The target is a sulfocyanin-like C-terminal domain-containing protein from a Gemmatimonadota bacterium.

Target sequence: MRRGGLNGALNFNGFRDGGLTLTVPVGWTVVMHFRNHDGMLPHSAEIIADTHPLPTGPVAPAFPRAFTLRLDQGLISEQTDDLRFIADKGGSYLIFCGVPGHGAAGMWVRFEVSGSVQKPSLAATPAGKP

Starting nanobody, numbered sequentially along the chain: EVQLQASGGGFVQPGGSLRLSCAASGYTFRPLLMGWFRQAPGKEREFVSAIFTFGPGDTYYADSVKGRFTISRDNSKNTVYLQMNSLRAEDTATYYCAPSYVYSGDNYKGGYDYWGQGTQVTVSS

Predicted structure:
């Protein structure tokens, strides 16, 4: 059983508050494999527009099918699901947990769809700032 | 800022083994990869091995060390290890560890801009 504080469980792969940026080229098919590794809290994932203030619960995804099952209720420990979508609109987005309160408490990272890159990339940044 | 301490170097006979450690301390800014590089006198610094700090922990090796060296990590200690077996005279070098905060395409050798102090490995012939 995993142990940690509440904010210690509100992250994607150990990143939160925009501490990671995933960039993909415009027009690529994106498949994200989601697994809830938290022993205590349910979690979900969706791609949303980068807007502020952050939503307090799930909102419409920015791309068709860009969300996990049980977006509002969350998947429980060790459950999995895939997000499968085409990133056909350039811009700045978030990978965001739709379980009420989780995203607003910092469970999100950055997702960029760029017309000026030819290959995907990851970049780690200080949490909370671009 | 991450503080990096490479250690575990020493003098060893050909065919011997050493285990290098790279401890990171003092910071919450997580790198994407940790890499080992080495530099012999009069030569350019060269890539040895790298490991992702998250997920399944994919590893990478220079062709010259594949099958002899193994990189591993202990995230609870913020430490990366390099197990060096079947050492040869040409492995003699100062070994450095470094973080990378970017990963673009399949480039596991780039983005290592900060270097800790190295540790000397000497393989006698």
């Amino acid at each position: 059983m995993r142990r940690g504080g509440l904010n210690g469980a509100l992250n994607f792969n150990g990143f939160r508050d925009g501490g990671l940026t995933l960039t993909v080229p415009v027009g690529w098919t994106v498949v994200m494999h989601f697994r809830n590794h938290d022993g205590m809290l349910p979690h979900s994932a969706e791609i949303i527009a980068d807007t502020h203030p952050l939503p307090t619960g799930p909102v419409a995804p920015a791309f068709p099918r860009a969300f996990t099952l049980r977006l509002d209720q969350g998947l429980i420990s060790e459950q999995t699901d895939d997000l499968r979508f085409i990133a056909d609109k350039g811009g700045s987005y978030l990978i965001f947990c739709g379980v009420p309160g989780h995203g607003a408490a910092g469970m999100w990272v950055r997702f960029e769809v760029s017309g000026s890159v030819q290959k995907p990339s990851l970049a780690a940044t200080p949490a909370g700032k671009p | 800022e991450v503080q990096l301490q490479a250690s575990g170097g020493g003098f060893v006979q050909p065919g011997g083994s050493l285990r290098l450690s790279c401890a990171a301390s003092g910071y919450t800014f997580r790198p994407l990869l940790m890499g080992w590089f080495r530099q012999a006198p009069g030569k350019e610094r060269e890539f040895v091995s790298a490991i992702f700090t998250f997920g399944p922990g994919d590893t990478y090796y220079a062709d010259s060390v594949k099958g002899r060296f193994t990189i591993s990590r202990d995230n609870s200690k913020n430490t990366v290890y390099l197990q060096m077996n079947s050492l040869r005279a040409e492995d003699t070098a100062t070994y450095y560890c470094a973080p990378s905060y970017v990963y673009s395409g399949d480039n596991y050798k780039g983005g290592y801009d900060y270097w800790g102090q190295g540790t000397q490995v000497t393989v006698s012939s």

All structures and binding outcomes here are computational predictions, and none has been measured.

What does Y101W do in the nanobody's CDR3? Predicted binding is reduced, so the starting sequence remains the working design. Neither version has a reliable placement on the target, leaving no contacts to explain the cost of the larger ring.

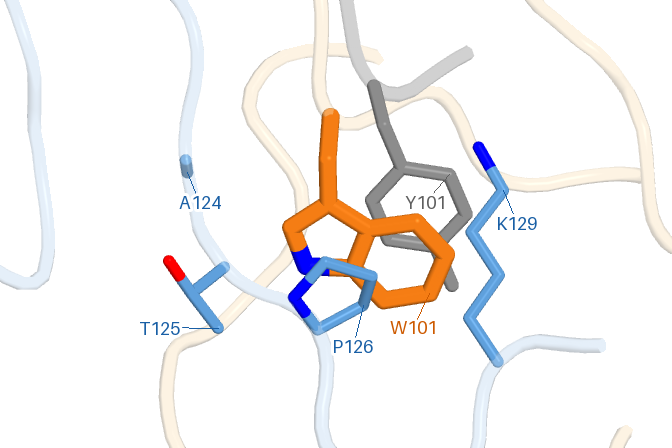
Y101W beside target A124, T125, P126 and K129, with the old side chain in gray, the new one in orange and target residues in blue. Dashes in these pictures mark polar contacts in a single prediction; the discussion ignores those that don't recur across predictions.

How about F29Y in CDR1? The predicted effect is negative, and the change is dropped. It adds only a hydroxyl to the ring, but with both models uncertain, the reason is unclear.

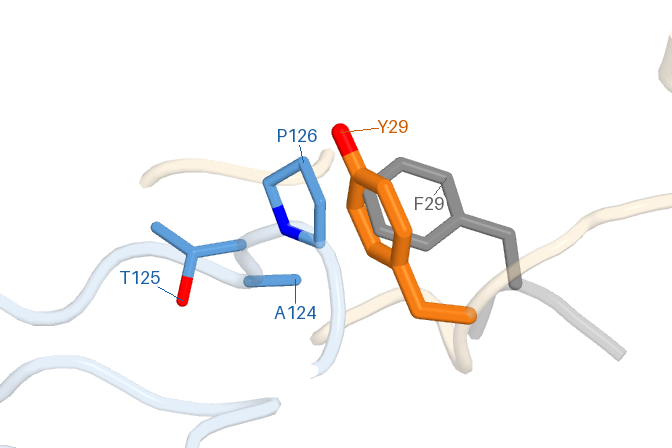
F29Y near target A124, T125 and P126.

What happens with G105L in CDR3? The modelled interface improves, and this candidate becomes the working design. The previously uncertain complex now has a defined arrangement, with binder L105 resting against target P120 and making a backbone-to-backbone hydrogen bond to it. Leucine offers a nonpolar surface for the proline ring, and replacing flexible glycine may also steady the loop.

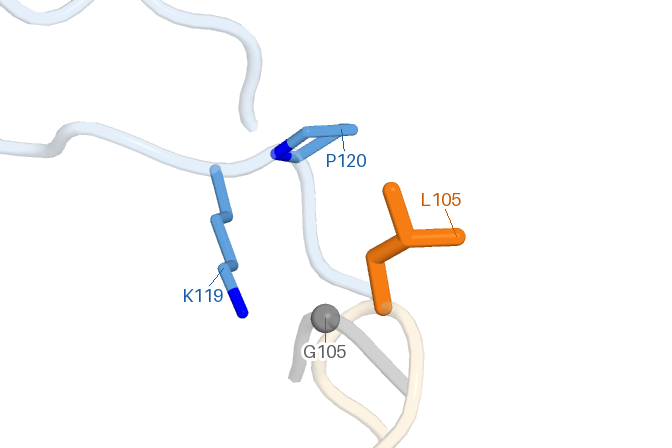
G105L with target K119 and P120.

How does F54Y fare in CDR2? It is expected to reduce affinity, so phenylalanine stays. Binder F54 lies against target N13 and F15, whereas the tyrosine version cannot be placed with confidence. The added hydroxyl may be hard to accommodate there.

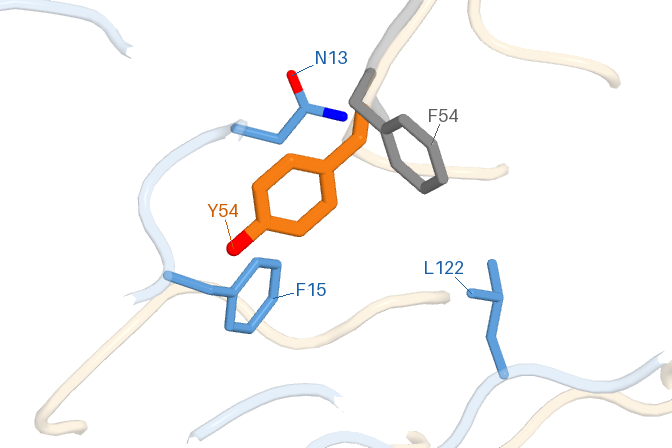
F54Y with target N13, F15 and L122.

What comes of S104R in CDR3? The modelled interface deteriorates sharply, and the change is discarded. Binder S104 only grazes target P120 and S121, yet arginine leaves the whole docking uncertain. A long, positive side chain may fit poorly here, particularly with target K119 nearby.

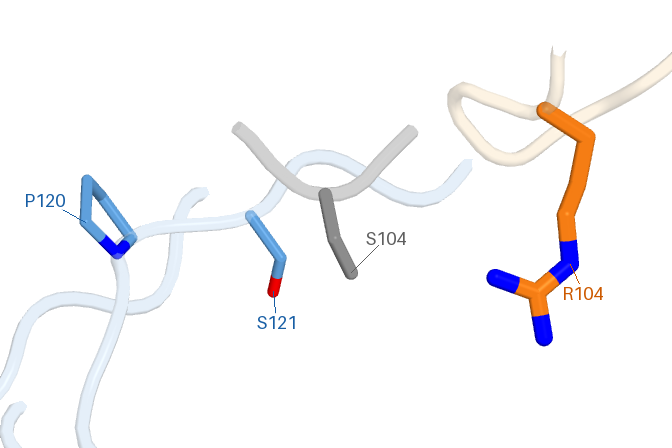
S104R overlaid on the earlier design's pose, with target P120 and S121.

Back in CDR1, what does L32Y do? It is predicted to diminish binding greatly and is not kept. Binder L32 nestles among target F15, L122, A123 and A124, a largely nonpolar patch. Tyrosine gives no dependable complex, perhaps because its rigid ring is too bulky for that space.

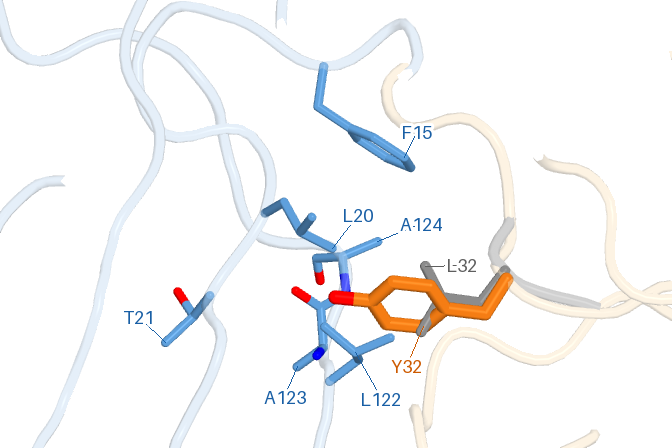
L32Y overlaid on the earlier design's pose, with target F15, L20, T21, L122, A123 and A124.

What about S104G, which removes a CDR3 side chain? The predicted effect is strongly negative, so serine remains. Its light touch on target P120 and S121 hardly explains why the glycine version loses its defined placement. Extra flexibility beside binder L105 is one possibility.

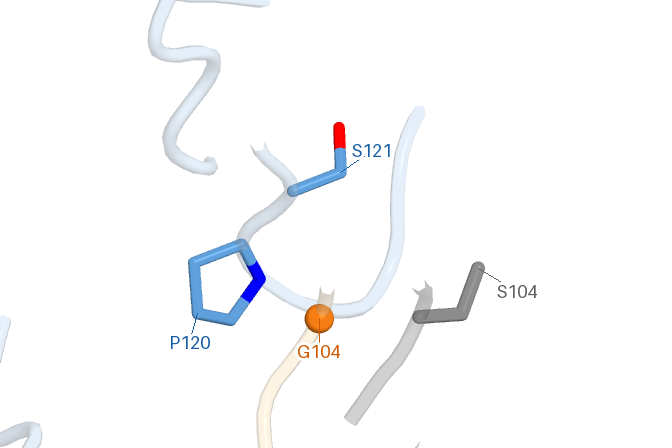
S104G with target P120 and S121.

How does R30F in CDR1 turn out? Predicted binding is much reduced, and arginine is retained. Binder R30 leans on target F15, but phenylalanine yields no trustworthy arrangement. An aromatic neighbor is evidently no guarantee that another ring will fit, and this loop surface may prefer a partner with polar groups.

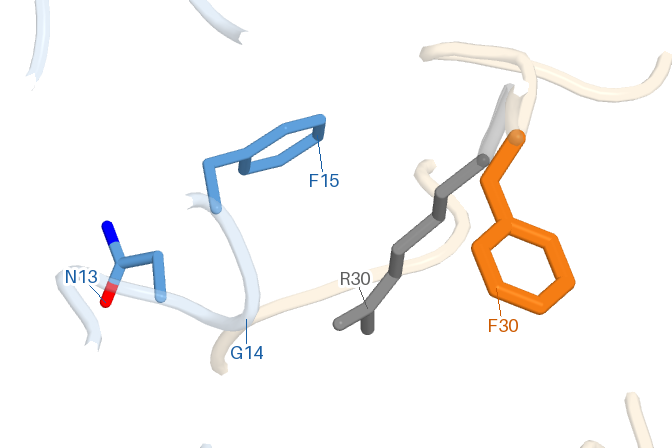
R30F with target N13, G14 and F15.

What if CDR1 takes T28D and F29R together? The modelled interface deteriorates severely, and neither is kept. Binder T28 has no consistent target contact, while F29 lies against target T125 and P126. With the two new charges the docking becomes uncertain, and this candidate alone cannot separate their effects.

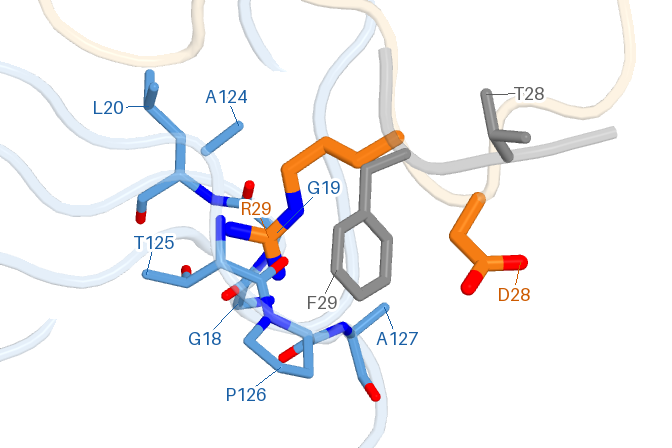
T28D and F29R overlaid on the earlier design's pose, with target G18, G19, L20 and A124 through A127.

And F29R by itself? It is expected to reduce affinity and is also dropped. The ring's contacts with target T125 and P126 give way to an unsettled complex, so long, charged arginine seems a poor match for this uncharged stretch. The loss is smaller than with the pair, suggesting that T28D adds a cost of its own.

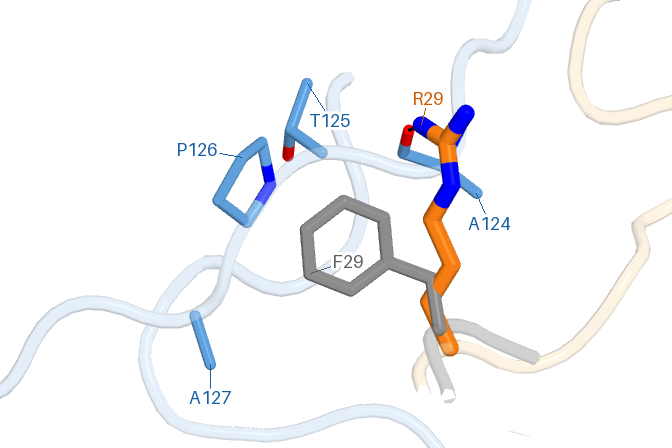
F29R with target A124, T125, P126 and A127.

What does L32I, a swap between isomers in CDR1, bring? It is predicted to boost binding and joins the working design. Isoleucine keeps leucine's contacts with target L122, A123 and A124 but trades target F15 for L20. Binder Y103 also comes to rest on target L122. Branching closer to the backbone seems to suit these strand residues while preserving the nonpolar character.

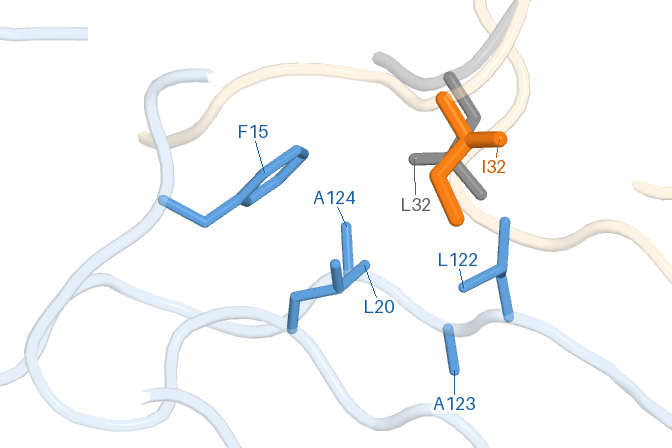
L32I with target F15, L20, L122, A123 and A124.

How does V102A play out in CDR3? The predicted effect is strongly negative, so valine stays. Binder V102 sits against target A123, and trimming it to alanine leaves no reliable placement. Valine's branched shape may both fill space and favor an extended backbone.

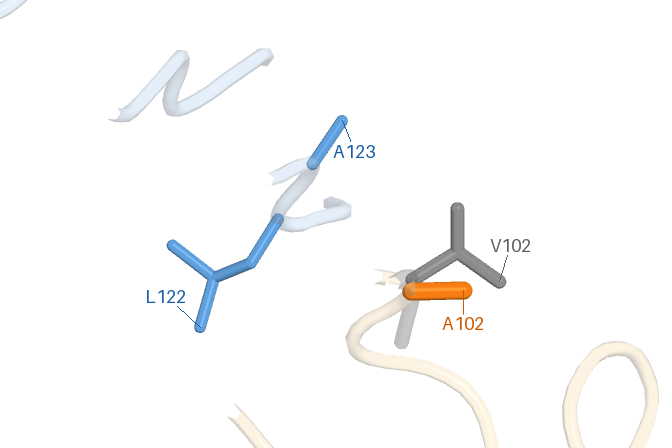
V102A overlaid on the earlier design's pose, with target L122 and A123.

What about V102T and L105E together in CDR3? Predicted binding is essentially unchanged, and the working design stays as it is. Threonine, shaped much like valine, keeps the contact with target A123. Glutamate merely brushes target P120, losing leucine's backbone hydrogen bond there and its contact with target K119, despite the complementary charge. The pair is tolerated, though their separate effects are unknown.

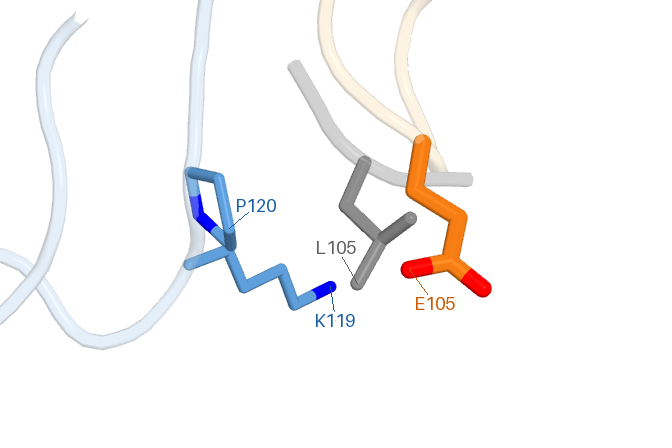
L105E with target K119 and P120.

What happens with S104T in CDR3? The modelled interface improves, and the change is carried forward. Where serine skimmed target P120 and S121, threonine settles against target K119 and S121. The gain comes even though binder I32 loses touch with target L20 and A123, and binder Y103 with target L122. Given the arginine and glycine results, a compact, branched residue appears to offer useful contact without too much bulk or flexibility.

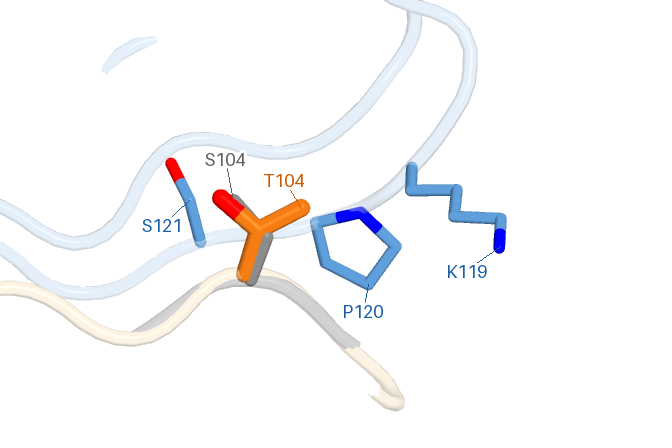
S104T with target K119, P120 and S121.

How does R30H fare in CDR1? Predicted binding is about the same, so arginine remains. Histidine also rests on target F15, and binder I32 regains target L20 and A123 without a net benefit. Unlike phenylalanine, both tolerated residues can form side-chain hydrogen bonds, so polarity may matter more here than a full positive charge.

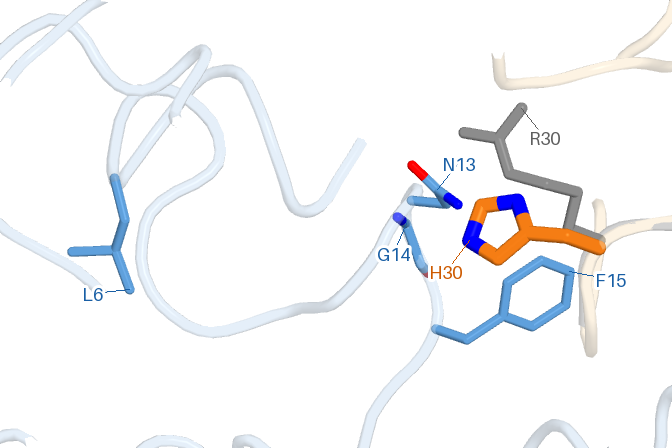
R30H with target L6, N13, G14 and F15.

What does I32E do in CDR1? It is expected to reduce affinity substantially and is set aside. Binder I32 contacts target L122 and A124, while the glutamate version has no convincing docking. Burying a carboxylate against nonpolar side chains would cost it water without offering a compensating partner.

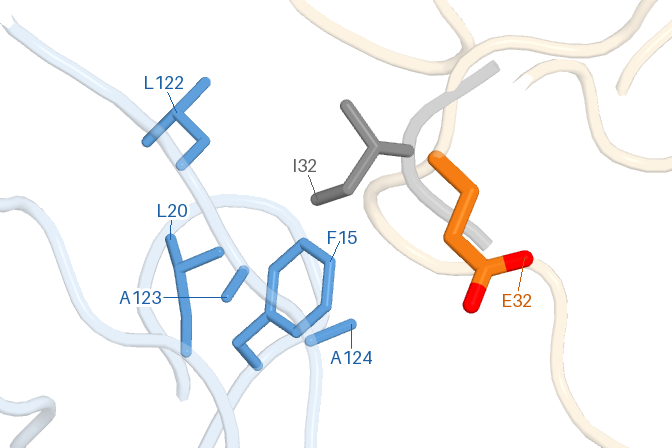
I32E overlaid on the earlier design's pose, with target F15, L20, L122, A123 and A124.

What comes of pairing F29N in CDR1 with Y101W in CDR3? The pair is predicted to boost binding greatly, and both changes enter the working design. Binder F29 lay against target A124, T125 and P126. Asparagine instead touches target F15, P126 and G128, hydrogen bonds to the backbone of target G19 and T125, and makes a backbone-to-backbone bond with target P126. Tryptophan keeps tyrosine's packing and backbone bond with target A124, extends over target T125 and P126, and adds a hydrogen bond to the T125 backbone.

Around them, binder V2 and Y27 close in on target P126 and binder T28 bonds to its backbone, while binder I32 loses target A124. A small amide may reach backbone groups that phenylalanine, tyrosine and arginine cannot use well, perhaps also making room for tryptophan. Neither change can take the credit alone: F29N is never tested separately, and Y101W by itself lowered predicted binding in the starting sequence.

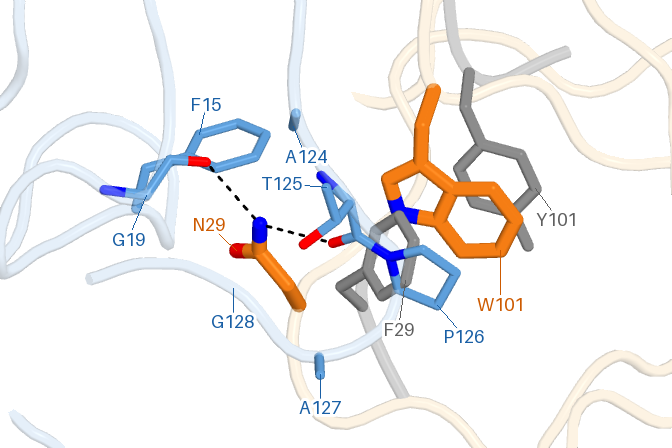
F29N and Y101W with target F15, G19 and A124 through G128.

This candidate is the best overall, carrying F29N, L32I, Y101W, S104T and G105L. Its interface is confidently modelled, and its predicted binding is far better than the starting nanobody's.

Final sequence: EVQLQASGGGFVQPGGSLRLSCAASGYTNRPILMGWFRQAPGKEREFVSAIFTFGPGDTYYADSVKGRFTISRDNSKNTVYLQMNSLRAEDTATYYCAPSWVYTLDNYKGGYDYWGQGTQVTVSS

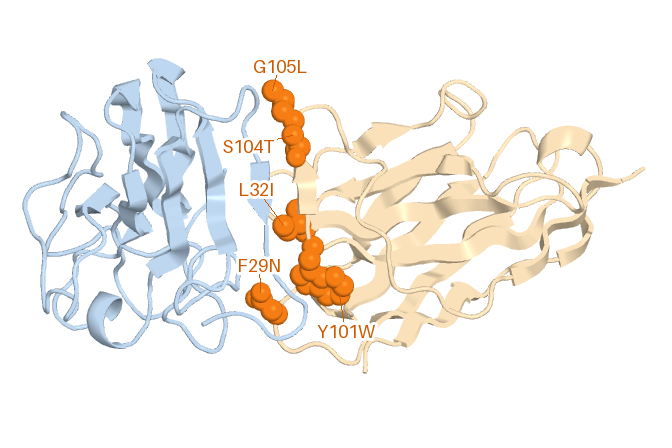
The final complex, with the target in pale blue, the binder in pale orange and side chains that differ from the start as orange spheres.

The predictions favor a binder that follows the target's C-terminal stretch, from K119 to G128. Binder W101, Y103 and L105 make backbone hydrogen bonds with target A124, L122 and P120, respectively, much like a partner strand. Between them, compact branched residues do well: valine at 102, or possibly threonine, and threonine at 104. Target P126 is a hub, surrounded by binder V2, Y27, T28, N29, W101 and Y114, and the favored combination there is a small hydrogen-bonding amide at 29 with tryptophan at 101.

The nonpolar patch at target L20, L122 and A123 prefers an aliphatic residue at binder position 32, ideally isoleucine. The target loop at N13 and F15 suits phenylalanine at binder position 54 and arginine or histidine at 30.

On the binder, the predictions argue against tyrosine or glutamate at 32, tyrosine or arginine at 29, phenylalanine at 30, tyrosine at 54, alanine at 102, glycine or arginine at 104, glycine at 105, and probably aspartate at 28.